# A nanobody against a Pseudomonas Tsi6 domain-containing protein

Target, a Tsi6 domain-containing protein from Pseudomonas: MSLLEPLDHALALVRERRQRLPGFAPYGQAEAELVYLRRAVQDPALDRTPLHQGSLGALAVKEFEETDPELARALKDAHWIAAQLARGVKVQWP

Starting nanobody, numbered sequentially rather than by an antibody scheme: EVQLVESGGGLVQPGGSLRLSCAASGFTISDYFMSWVRQAPGKGLEWIGRILLAGYTYYNPSLKSLVTISRDNSKNTLYLQMNSLRAEDTATYYCARESYLPPDDAYWGQGTTVTVSS

Backbone model:
């Protein structure tokens, strides 16, 4: 599977939730970070400094784990993708 | 108490197929990254693949054509489908719950043994 599939899944969820509640700031924050991640997956030359400043994992745990578990799972997967990009674009072995 | 119990191993002929199961208890399987790993006799561990929380799968490139990982969240069970088996696929197969962030521990099952032999 490509690294884009988990990101596009999370984007679709965030965008759908944002349509229903457009003023809730954590949706906008998550969408902006996911858009950046999607670009970073596709463009090796993109500045990757923002990967080290990302908050998707924290949003998943603090905002969504109890209220929107589906979104929380998707944001945790996206956070995992960000971690792979920060170390190089390869599946991490234990 | 977290437990992982693999089953479905046994003797299979070359070219055959086998589905392994990993029954999980003490946690919800879709809340964790889950993986399959194998160990052939006298060899080190070989990572097979990983399933993410939303169900996306990633595989060891050398095994990708052989295996499919899936799960059934209603049964809290992880599966490994193996096709076109060869003698070198003889191994003990383990499922694992991966740690998300340290200090989380990884949990392993006891394994199920697959023997591919004429």
């Amino acid at each position: 599977m490509s690294l884009l599939e988990p990101l596009d899944h999370a984007l679709a969820l965030v965008r759908e939730r944002r349509q229903r509640l457009p003023g809730f700031a954590p949706y906008g924050q998550a969408e902006a970070e996911l858009v950046y991640l999607r670009r970073a997956v596709q463009d090796p030359a993109l500045d990757r400094t923002p990967l080290h400043q990302g908050s998707l994992g924290a949003l998943a745990v603090k905002e969504f784990e109890e209220t929107d578990p589906e979104l929380a799972r998707a944001l945790k997967d996206a956070h995992w993708i960000a971690a792979q990009l920060a170390r190089g674009v390869k599946v991490q072995w234990p | 108490e977290v437990q992982l119990v693999e089953s479905g191993g046994g003797l299979v002929q070359p070219g055959g197929s086998l589905r392994l199961s990993c029954a999980a208890s003490g946690f919800t399987i879709s809340d964790y990254f889950m993986s399959w790993v194998r160990q052939a006799p006298g060899k080190g561990l070989e990572w097979i693949g990983r399933i993410l929380l939303a169900g996306y799968t990633y595989y060891n490139p050398s095994l990708k054509s052989l295996v499919t990982i899936s799960r059934d969240n209603s049964k809290n069970t992880l599966y490994l489908q193996m096709n076109s088996l060869r003698a070198e696929d003889t191994a003990t197969y383990y499922c694992a719950r991966e740690s998300y962030l340290p200090p989380d521990d990884a949990y392993w099952g006891q394994g199920t043994t697959v023997t591919v032999s004429s």

All structures and binding effects here are computed, not measured, and may be mistaken.

## Around the target's Asp77

Round 1 makes three swaps in the binder: Phe33→Met, Ala54→Ser and Thr57→Val. Phe33 rests on target Trp80, the Ala54 backbone hydrogen-bonds to target Asp77, and Thr57 grazes target Met1. The predicted interface is far worse than that of the starting nanobody, which remains the working design. Met33 still meets Trp80 and Ser54 adds a hydrogen bond to Asp77, but binder Tyr58 loses its bond to the backbone of target Ser2. The CDR2 loop may have shifted unfavorably.

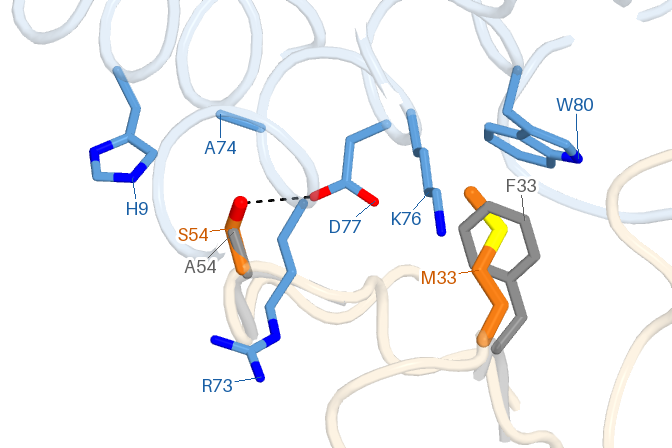
Ala54→Ser and Phe33→Met near target Asp77 and Trp80, with old side chains gray, new ones orange and target residues blue. Here and below, any dashes link polar atoms that lie close in one sampled model; the description keeps to bonds found in a majority of the models.

Round 2 pairs Leu52→Glu with Ala54→Asn. Leu52 lies against target Asp77 and Trp80, beside the backbone bond from Ala54. With these swaps, binding is predicted to weaken sharply. The variant cannot be placed reliably on the target, but a carboxylate next to Asp77 would plausibly be repelled.

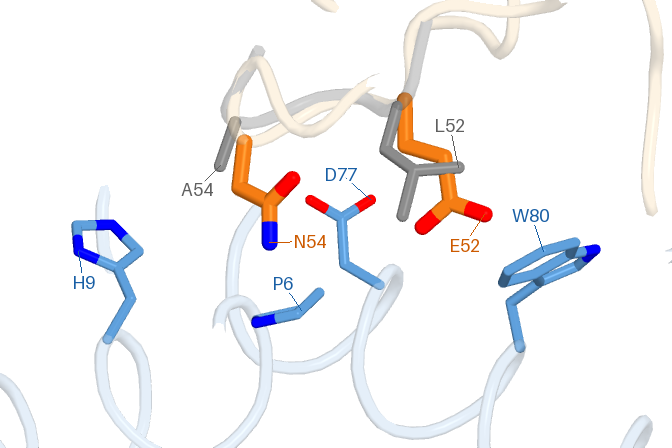
Leu52→Glu and Ala54→Asn, overlaid on the working design's pose, near target Asp77 and Trp80.

## Along the helix from Arg73 to His79

Round 3 combines Asp31→Lys, Leu53→Ile and Tyr100→Leu. Asp31 forms a salt bridge with target Arg73, Leu53 leans on target Arg73 and Lys76, and Tyr100 touches target Lys76 and His79. Incorporating the swaps is expected to reduce affinity greatly. No dependable complex emerges. Turning a salt bridge into a pair of positive charges is one likely cost, though the other swaps may contribute.

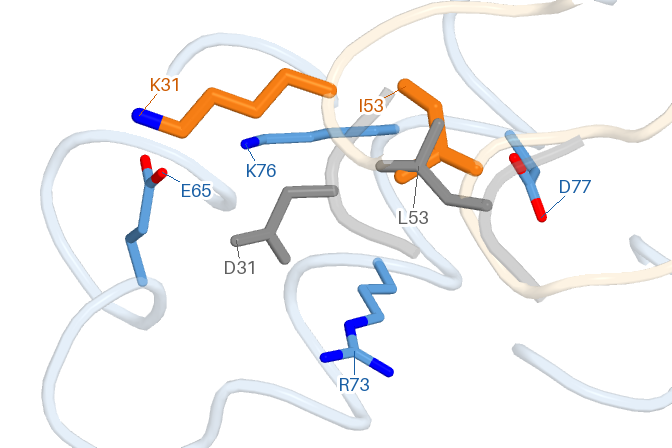
Leu53→Ile and Asp31→Lys with target Glu65, Arg73, Lys76 and Asp77.

Round 4 tries Leu53→Glu and Tyr100→Asn, replacing two side chains that both touch target Lys76. The modelled interface is far poorer than the working design's, and its geometry is uncertain. Glutamate might seem a natural partner for target Arg73 and Lys76, but their long hydrocarbon stems also offer nonpolar surface, and acidic Asp77 is close. Asparagine, meanwhile, cannot cover the area of a ring.

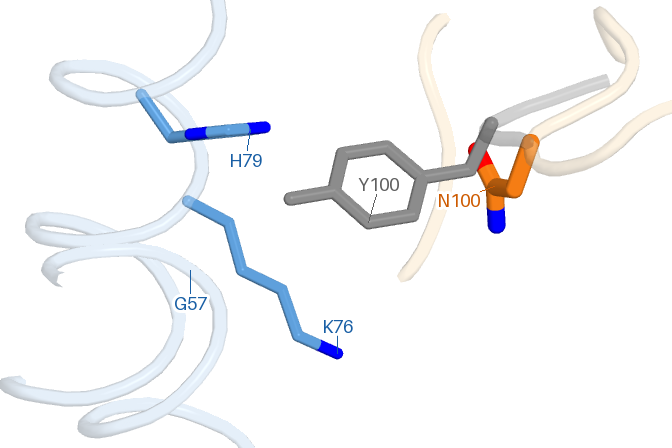
Tyr100→Asn, overlaid on the working design's pose, with target Gly57, Lys76 and His79.

Round 5 introduces Leu53→Asp and Tyr56→Lys. Leu53 sits on target Arg73 and Lys76, while Tyr56 covers target Met1, Glu5, Pro6 and His9. If both enter the binder, predicted binding weakens severely, and no convincing bound arrangement is found. Each new charge has a potential partner nearby, but that apparently does not repay the lost packing.

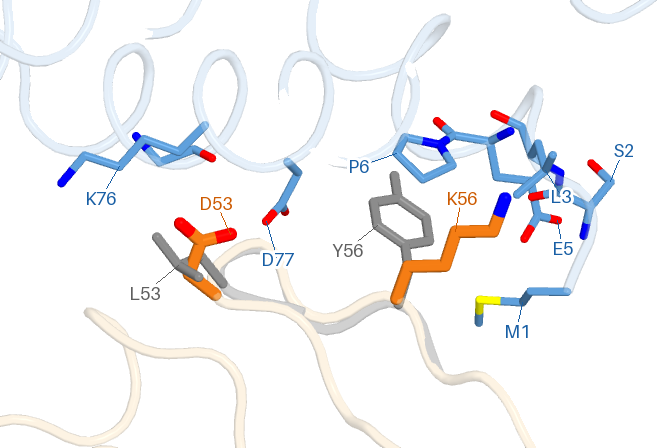
Tyr56→Lys and Leu53→Asp, overlaid on the working design's pose, near target Glu5, Pro6, Arg73 and Asp77.

## Trp80 and its flanks

Round 6 brings Arg50→Met, Tyr56→Phe and Leu101→Trp. Arg50 touches target Trp80 and hydrogen-bonds to the backbone of target Gln92. Tyr56 covers the target's N-terminal stretch, and Leu101 has no consistent partner. Incorporating these swaps is predicted to boost affinity, and all three enter the working design.

Met50 stays against Trp80 without the hydrogen bond, and Phe56 keeps the tyrosine's contacts. Trp101 reaches target Gly57, Val61, Lys76 and His79, while binder Tyr100 exchanges Lys76 for target Trp80 and Ala83. The surface newly covered by the large indole is an appealing explanation, although no swap is tested alone.

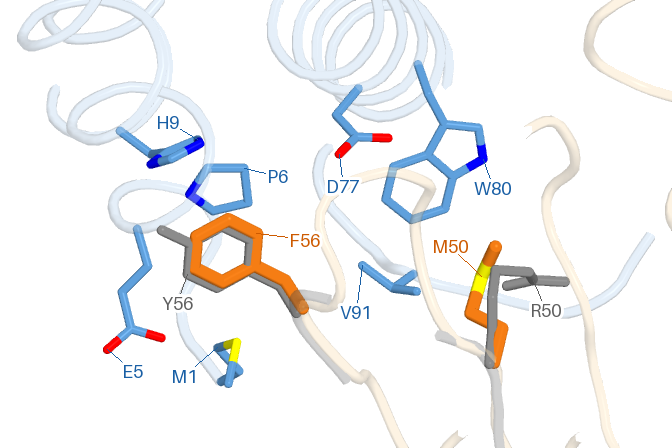
Tyr56→Phe and Arg50→Met with target Met1, Pro6, His9 and Trp80.

Round 7 removes two hydroxyls through Tyr58→Phe and Tyr100→Phe. Tyr58 contacts target Met1, Ser2, Leu3, Trp80 and Val91 and bonds to the Ser2 backbone. Tyr100 lies on target His79, Trp80 and Ala83. The predicted interface is better than the working design's, so both swaps are kept. Phe100 retains its neighbors, whereas Phe58 gains target Pro6 but loses Val91 and the hydrogen bond. Shedding an unpaired hydroxyl at position 100 may make that ring easier to bury.

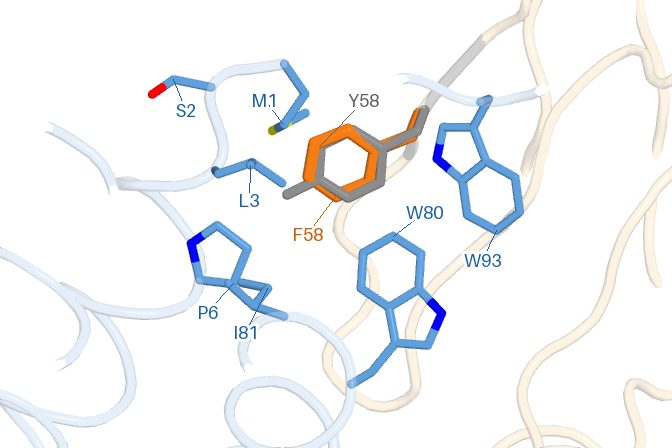
Tyr58→Phe among target Met1, Ser2, Leu3, Pro6 and Trp80.

Round 8 couples Met50→Arg with Leu53→Ile. Met50 touches target Trp80, and Leu53 touches target Arg73 and Lys76. With this pair, binding is expected to weaken. Both new residues keep those partners, but arginine does not recover its earlier hydrogen bond, and binder Phe58 leaves Trp80. A charged group may disturb the nonpolar cluster there, or isoleucine may fit less well.

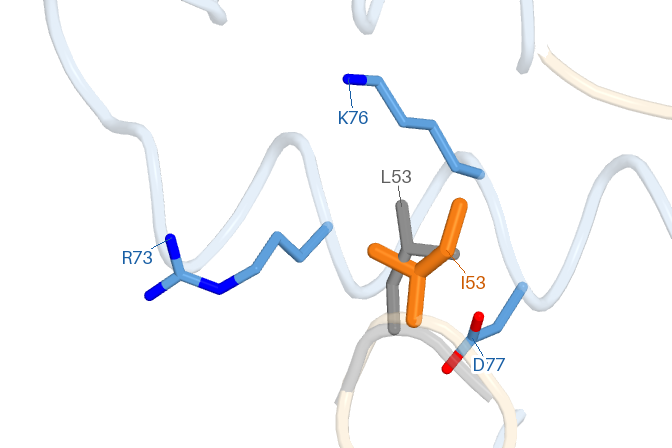
Leu53→Ile beside target Arg73, Lys76 and Asp77.

Round 9 tests Phe33→Ile, Leu53→Ile and Ala106→Ile. Phe33 now contacts target Asp77 and Trp80, Leu53 rests on target Arg73 and Lys76, and Ala106 makes no lasting contact. Incorporating the set reduces predicted affinity. Ile33 still reaches Trp80, but binder Leu52, Phe58 and Phe100 all lose it. The flat ring at position 33 may help organize its neighbors around that tryptophan.

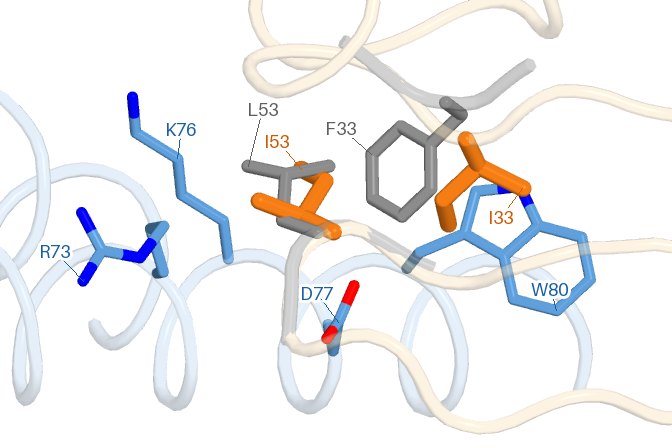
Leu53→Ile and Phe33→Ile with target Arg73, Lys76, Asp77 and Trp80.

Round 10 makes Phe56→Met and Phe58→Pro. Phe56 covers target Met1, Glu5, Pro6 and His9, and Phe58 spans the target's N-terminus and Trp80. The computed interface falls far below the working design's. Met56 preserves its contacts, but Pro58 touches only target Met1 and Trp93. Proline is probably too small to bridge the site and may also distort the backbone.

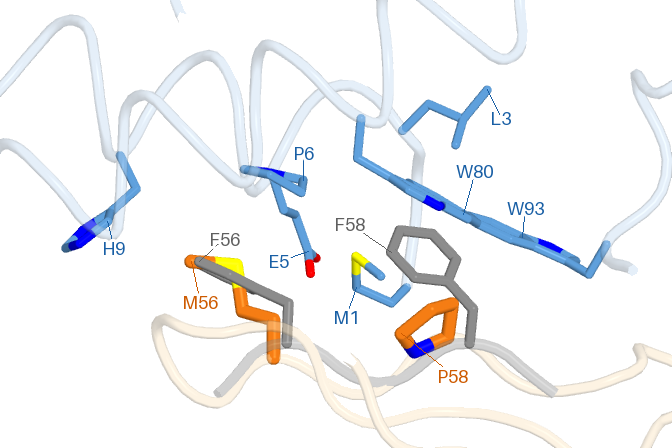
Phe58→Pro and Phe56→Met near target Met1, Pro6, Trp80 and Trp93.

## The Arg73 and Lys76 edge

Round 11 joins Leu53→Ile to Trp101→Leu. Both old residues touch target Lys76, and Trp101 also covers target Gly57, Val61 and His79. If these swaps are made, binding is predicted to weaken. Ile53 keeps its contacts and adds a backbone hydrogen bond to target Arg73, but Leu101 reaches only His79. Binder Phe100 also loses target Trp80, and binder Arg71 approaches the like-charged Arg73. This supports, without proving, a need for bulk at position 101.

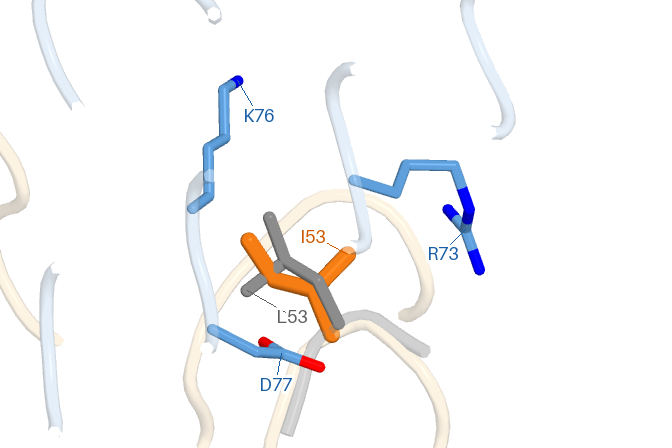
Leu53→Ile against target Arg73, Lys76 and Asp77.

Round 12 tries Ser30→Asp and Leu53→Tyr. Ser30 only brushes target Arg73, against which Leu53 lies. Incorporating them is expected to lower affinity. Asp30 gains a salt bridge to Arg73 and Tyr53 adds packing with target Asp77, yet binder Phe33 loses Asp77 and binder Leu52 loses target Pro6. The larger ring may wedge its neighbors away, outweighing the new ion pair.

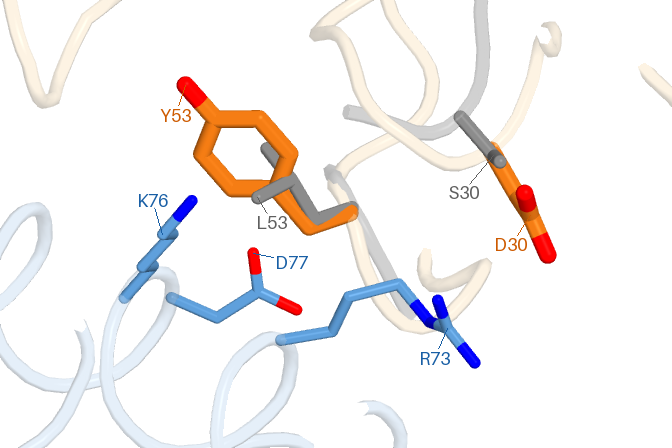
Leu53→Tyr and Ser30→Asp with target Arg73, Lys76 and Asp77.

## The target's N-terminus

Round 13 combines Ser30→Thr with Phe58→Trp. Ser30 skims target Arg73, while Phe58 nestles among target Met1, Ser2, Leu3, Pro6 and Trp80. The modelled interface is worse than the working design's. Thr30 remains peripheral, and Trp58 gives up Ser2, Pro6 and Trp80 while picking up target Trp93. The indole seems too large for the space the phenyl ring occupies.

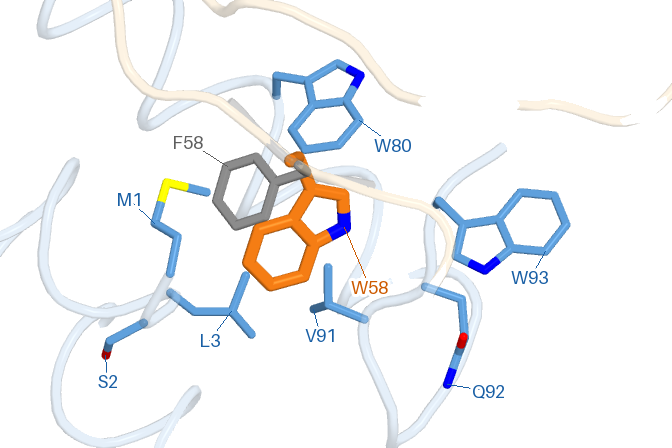
Phe58→Trp near target Met1, Leu3, Trp80 and Trp93.

Round 14 introduces Thr57→Ile and Phe58→Tyr. Thr57 has only glancing contact with target Met1, and Phe58 sits between the target's N-terminus and Trp80. With both swaps, binding is predicted to improve, and the working design adopts them.

Tyr58 keeps the phenylalanine's partners and regains target Val91 and the bond to the Ser2 backbone. Ile57 still hardly meets the target, so contacts do not explain any contribution it makes. The hydroxyl at position 58 looks useful, which suggests that round 7 owes its gain to Phe100.

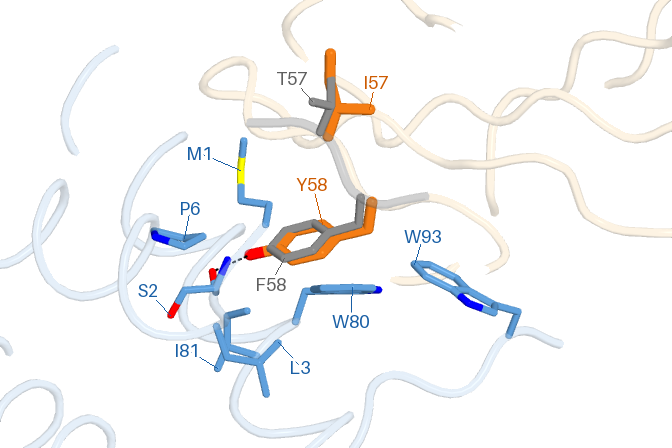
Phe58→Tyr and Thr57→Ile with target Met1, Ser2, Leu3 and Trp80.

## The surface facing CDR3

Round 15 makes Ala54→Asn, Tyr59→Phe and Trp101→Thr. Ala54 bonds through its backbone to target Asp77, and Tyr59 has no regular partner. Trp101 covers target Gly57, Val61, Lys76 and His79, and now also hydrogen-bonds to the Gly57 backbone. Incorporating these swaps cuts predicted affinity steeply. No reliable placement is found, leaving the loss of the indole and crowding at position 54 as plausible causes.

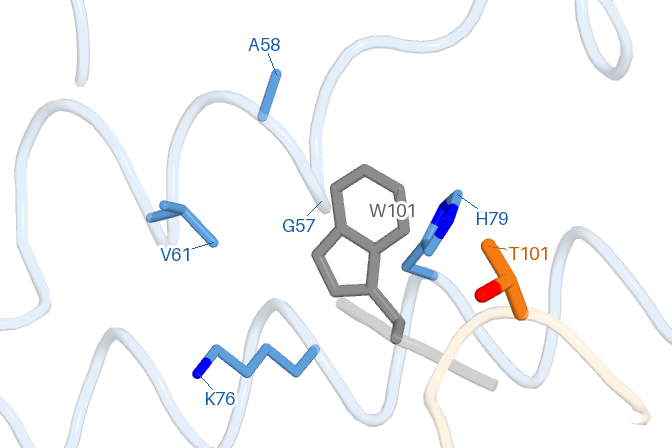
Trp101→Thr, overlaid on the working design's pose, with target Gly57, Val61, Lys76 and His79.

Round 16 pairs Phe100→Leu with Trp101→His. Phe100 lies on target His79, Trp80 and Ala83, next to the patch under Trp101. The predicted interface is far worse than the working design's. Neither replacement holds a stable contact, and binder Phe33 and Tyr58 lose some of theirs. The two large rings appear to anchor CDR3 together, across a gap that smaller side chains cannot fill.

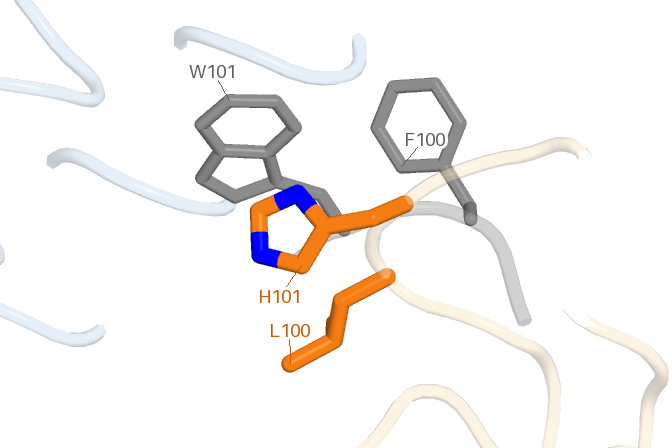
Trp101→His and Phe100→Leu, with the old binder overlaid on the new pose and no target residues drawn.

## Asp77 and its neighbors

Round 17 tests Phe33→Lys, Leu53→Asp and Tyr58→Ile. Phe33 touches target Asp77 and Trp80, Leu53 touches target Arg73 and Lys76, and Tyr58 links the target's N-terminus to Trp80 and Val91. If all three are introduced, binding is expected to weaken greatly. Lys33 forms a salt bridge with Asp77, but Asp53 brings a like charge near that same residue. Ile58 retains only Trp80, and CDR3 loses contacts too. Repulsion and lost packing probably overwhelm the added attraction.

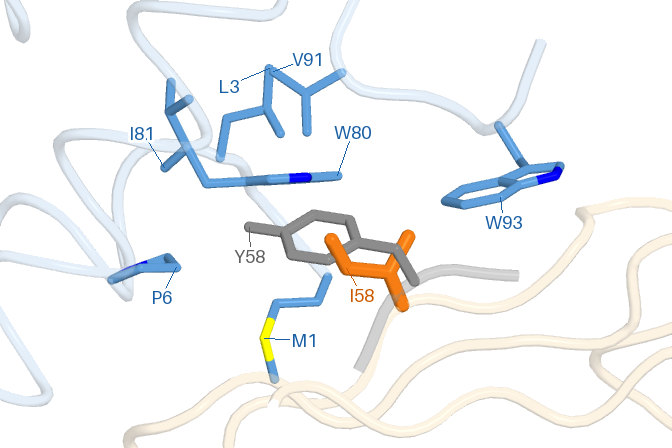
Tyr58→Ile with target Met1, Leu3, Pro6, Trp80 and Val91.

Round 18 combines Leu53→Ile and Ala54→Ser. Both old residues bond to target Asp77 through their backbones, and Leu53 leans on target Arg73 and Lys76. Incorporating the pair is predicted to reduce affinity sharply. Those contacts survive and serine adds a bond to Asp77, but binder Asp31 loses its salt bridge to Arg73. Binder Tyr58 and Phe100 also lose target Val91 and Trp80, respectively. As in round 1, accommodating serine may shift the binder at the expense of distant contacts, though isoleucine could share the responsibility.

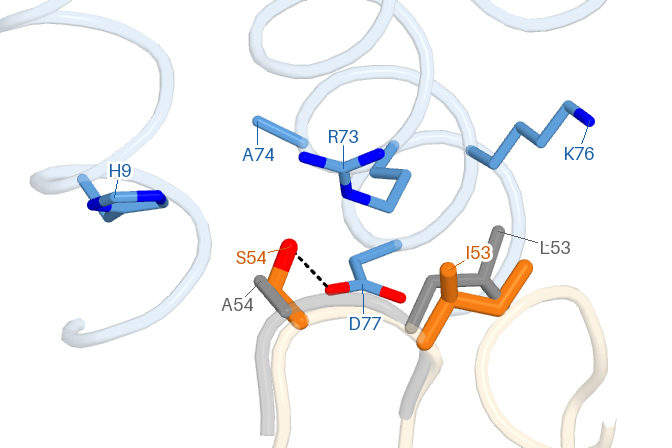
Leu53→Ile and Ala54→Ser near target His9, Arg73, Lys76 and Asp77.

## The whole interface

The best design is the working design from round 14. It carries Arg50→Met, Tyr56→Phe, Thr57→Ile, Tyr100→Phe and Leu101→Trp, with the original tyrosine restored at position 58. Its interface is modelled with confidence, and its predicted binding is far better than the starting nanobody's.

Final sequence: EVQLVESGGGLVQPGGSLRLSCAASGFTISDYFMSWVRQAPGKGLEWIGMILLAGFIYYNPSLKSLVTISRDNSKNTLYLQMNSLRAEDTATYYCARESFWPPDDAYWGQGTTVTVSS

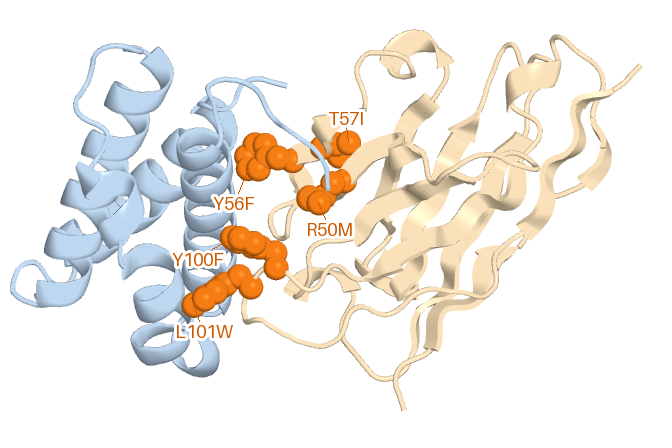
The final complex, with the target pale blue, the binder pale orange and side chains that differ from the start as orange spheres.

The predictions favor a largely nonpolar collar around target Trp80, formed by binder Phe33, Met50, Leu52, Tyr58 and Phe100. On one side, binder Phe56 and Tyr58 cover the target's N-terminus, with the tyrosine bonding to its backbone. On the other, binder Trp101 extends to target Gly57 and Val61. Polar contacts appear most useful where they fit this packing, as do the salt bridge from binder Asp31 to target Arg73 and the backbone bonds from binder Leu53 and Ala54 to target Asp77.

Because every round changes several residues, individual preferences remain inferences. The predictions favor leucine at binder position 53, alanine at 54, a six-membered aromatic ring at 58 and large aromatics at 100 and 101. They disfavor charges in place of packing residues, smaller side chains at the CDR3 contacts, and new hydrogen bonds or salt bridges gained at the cost of the surrounding fit.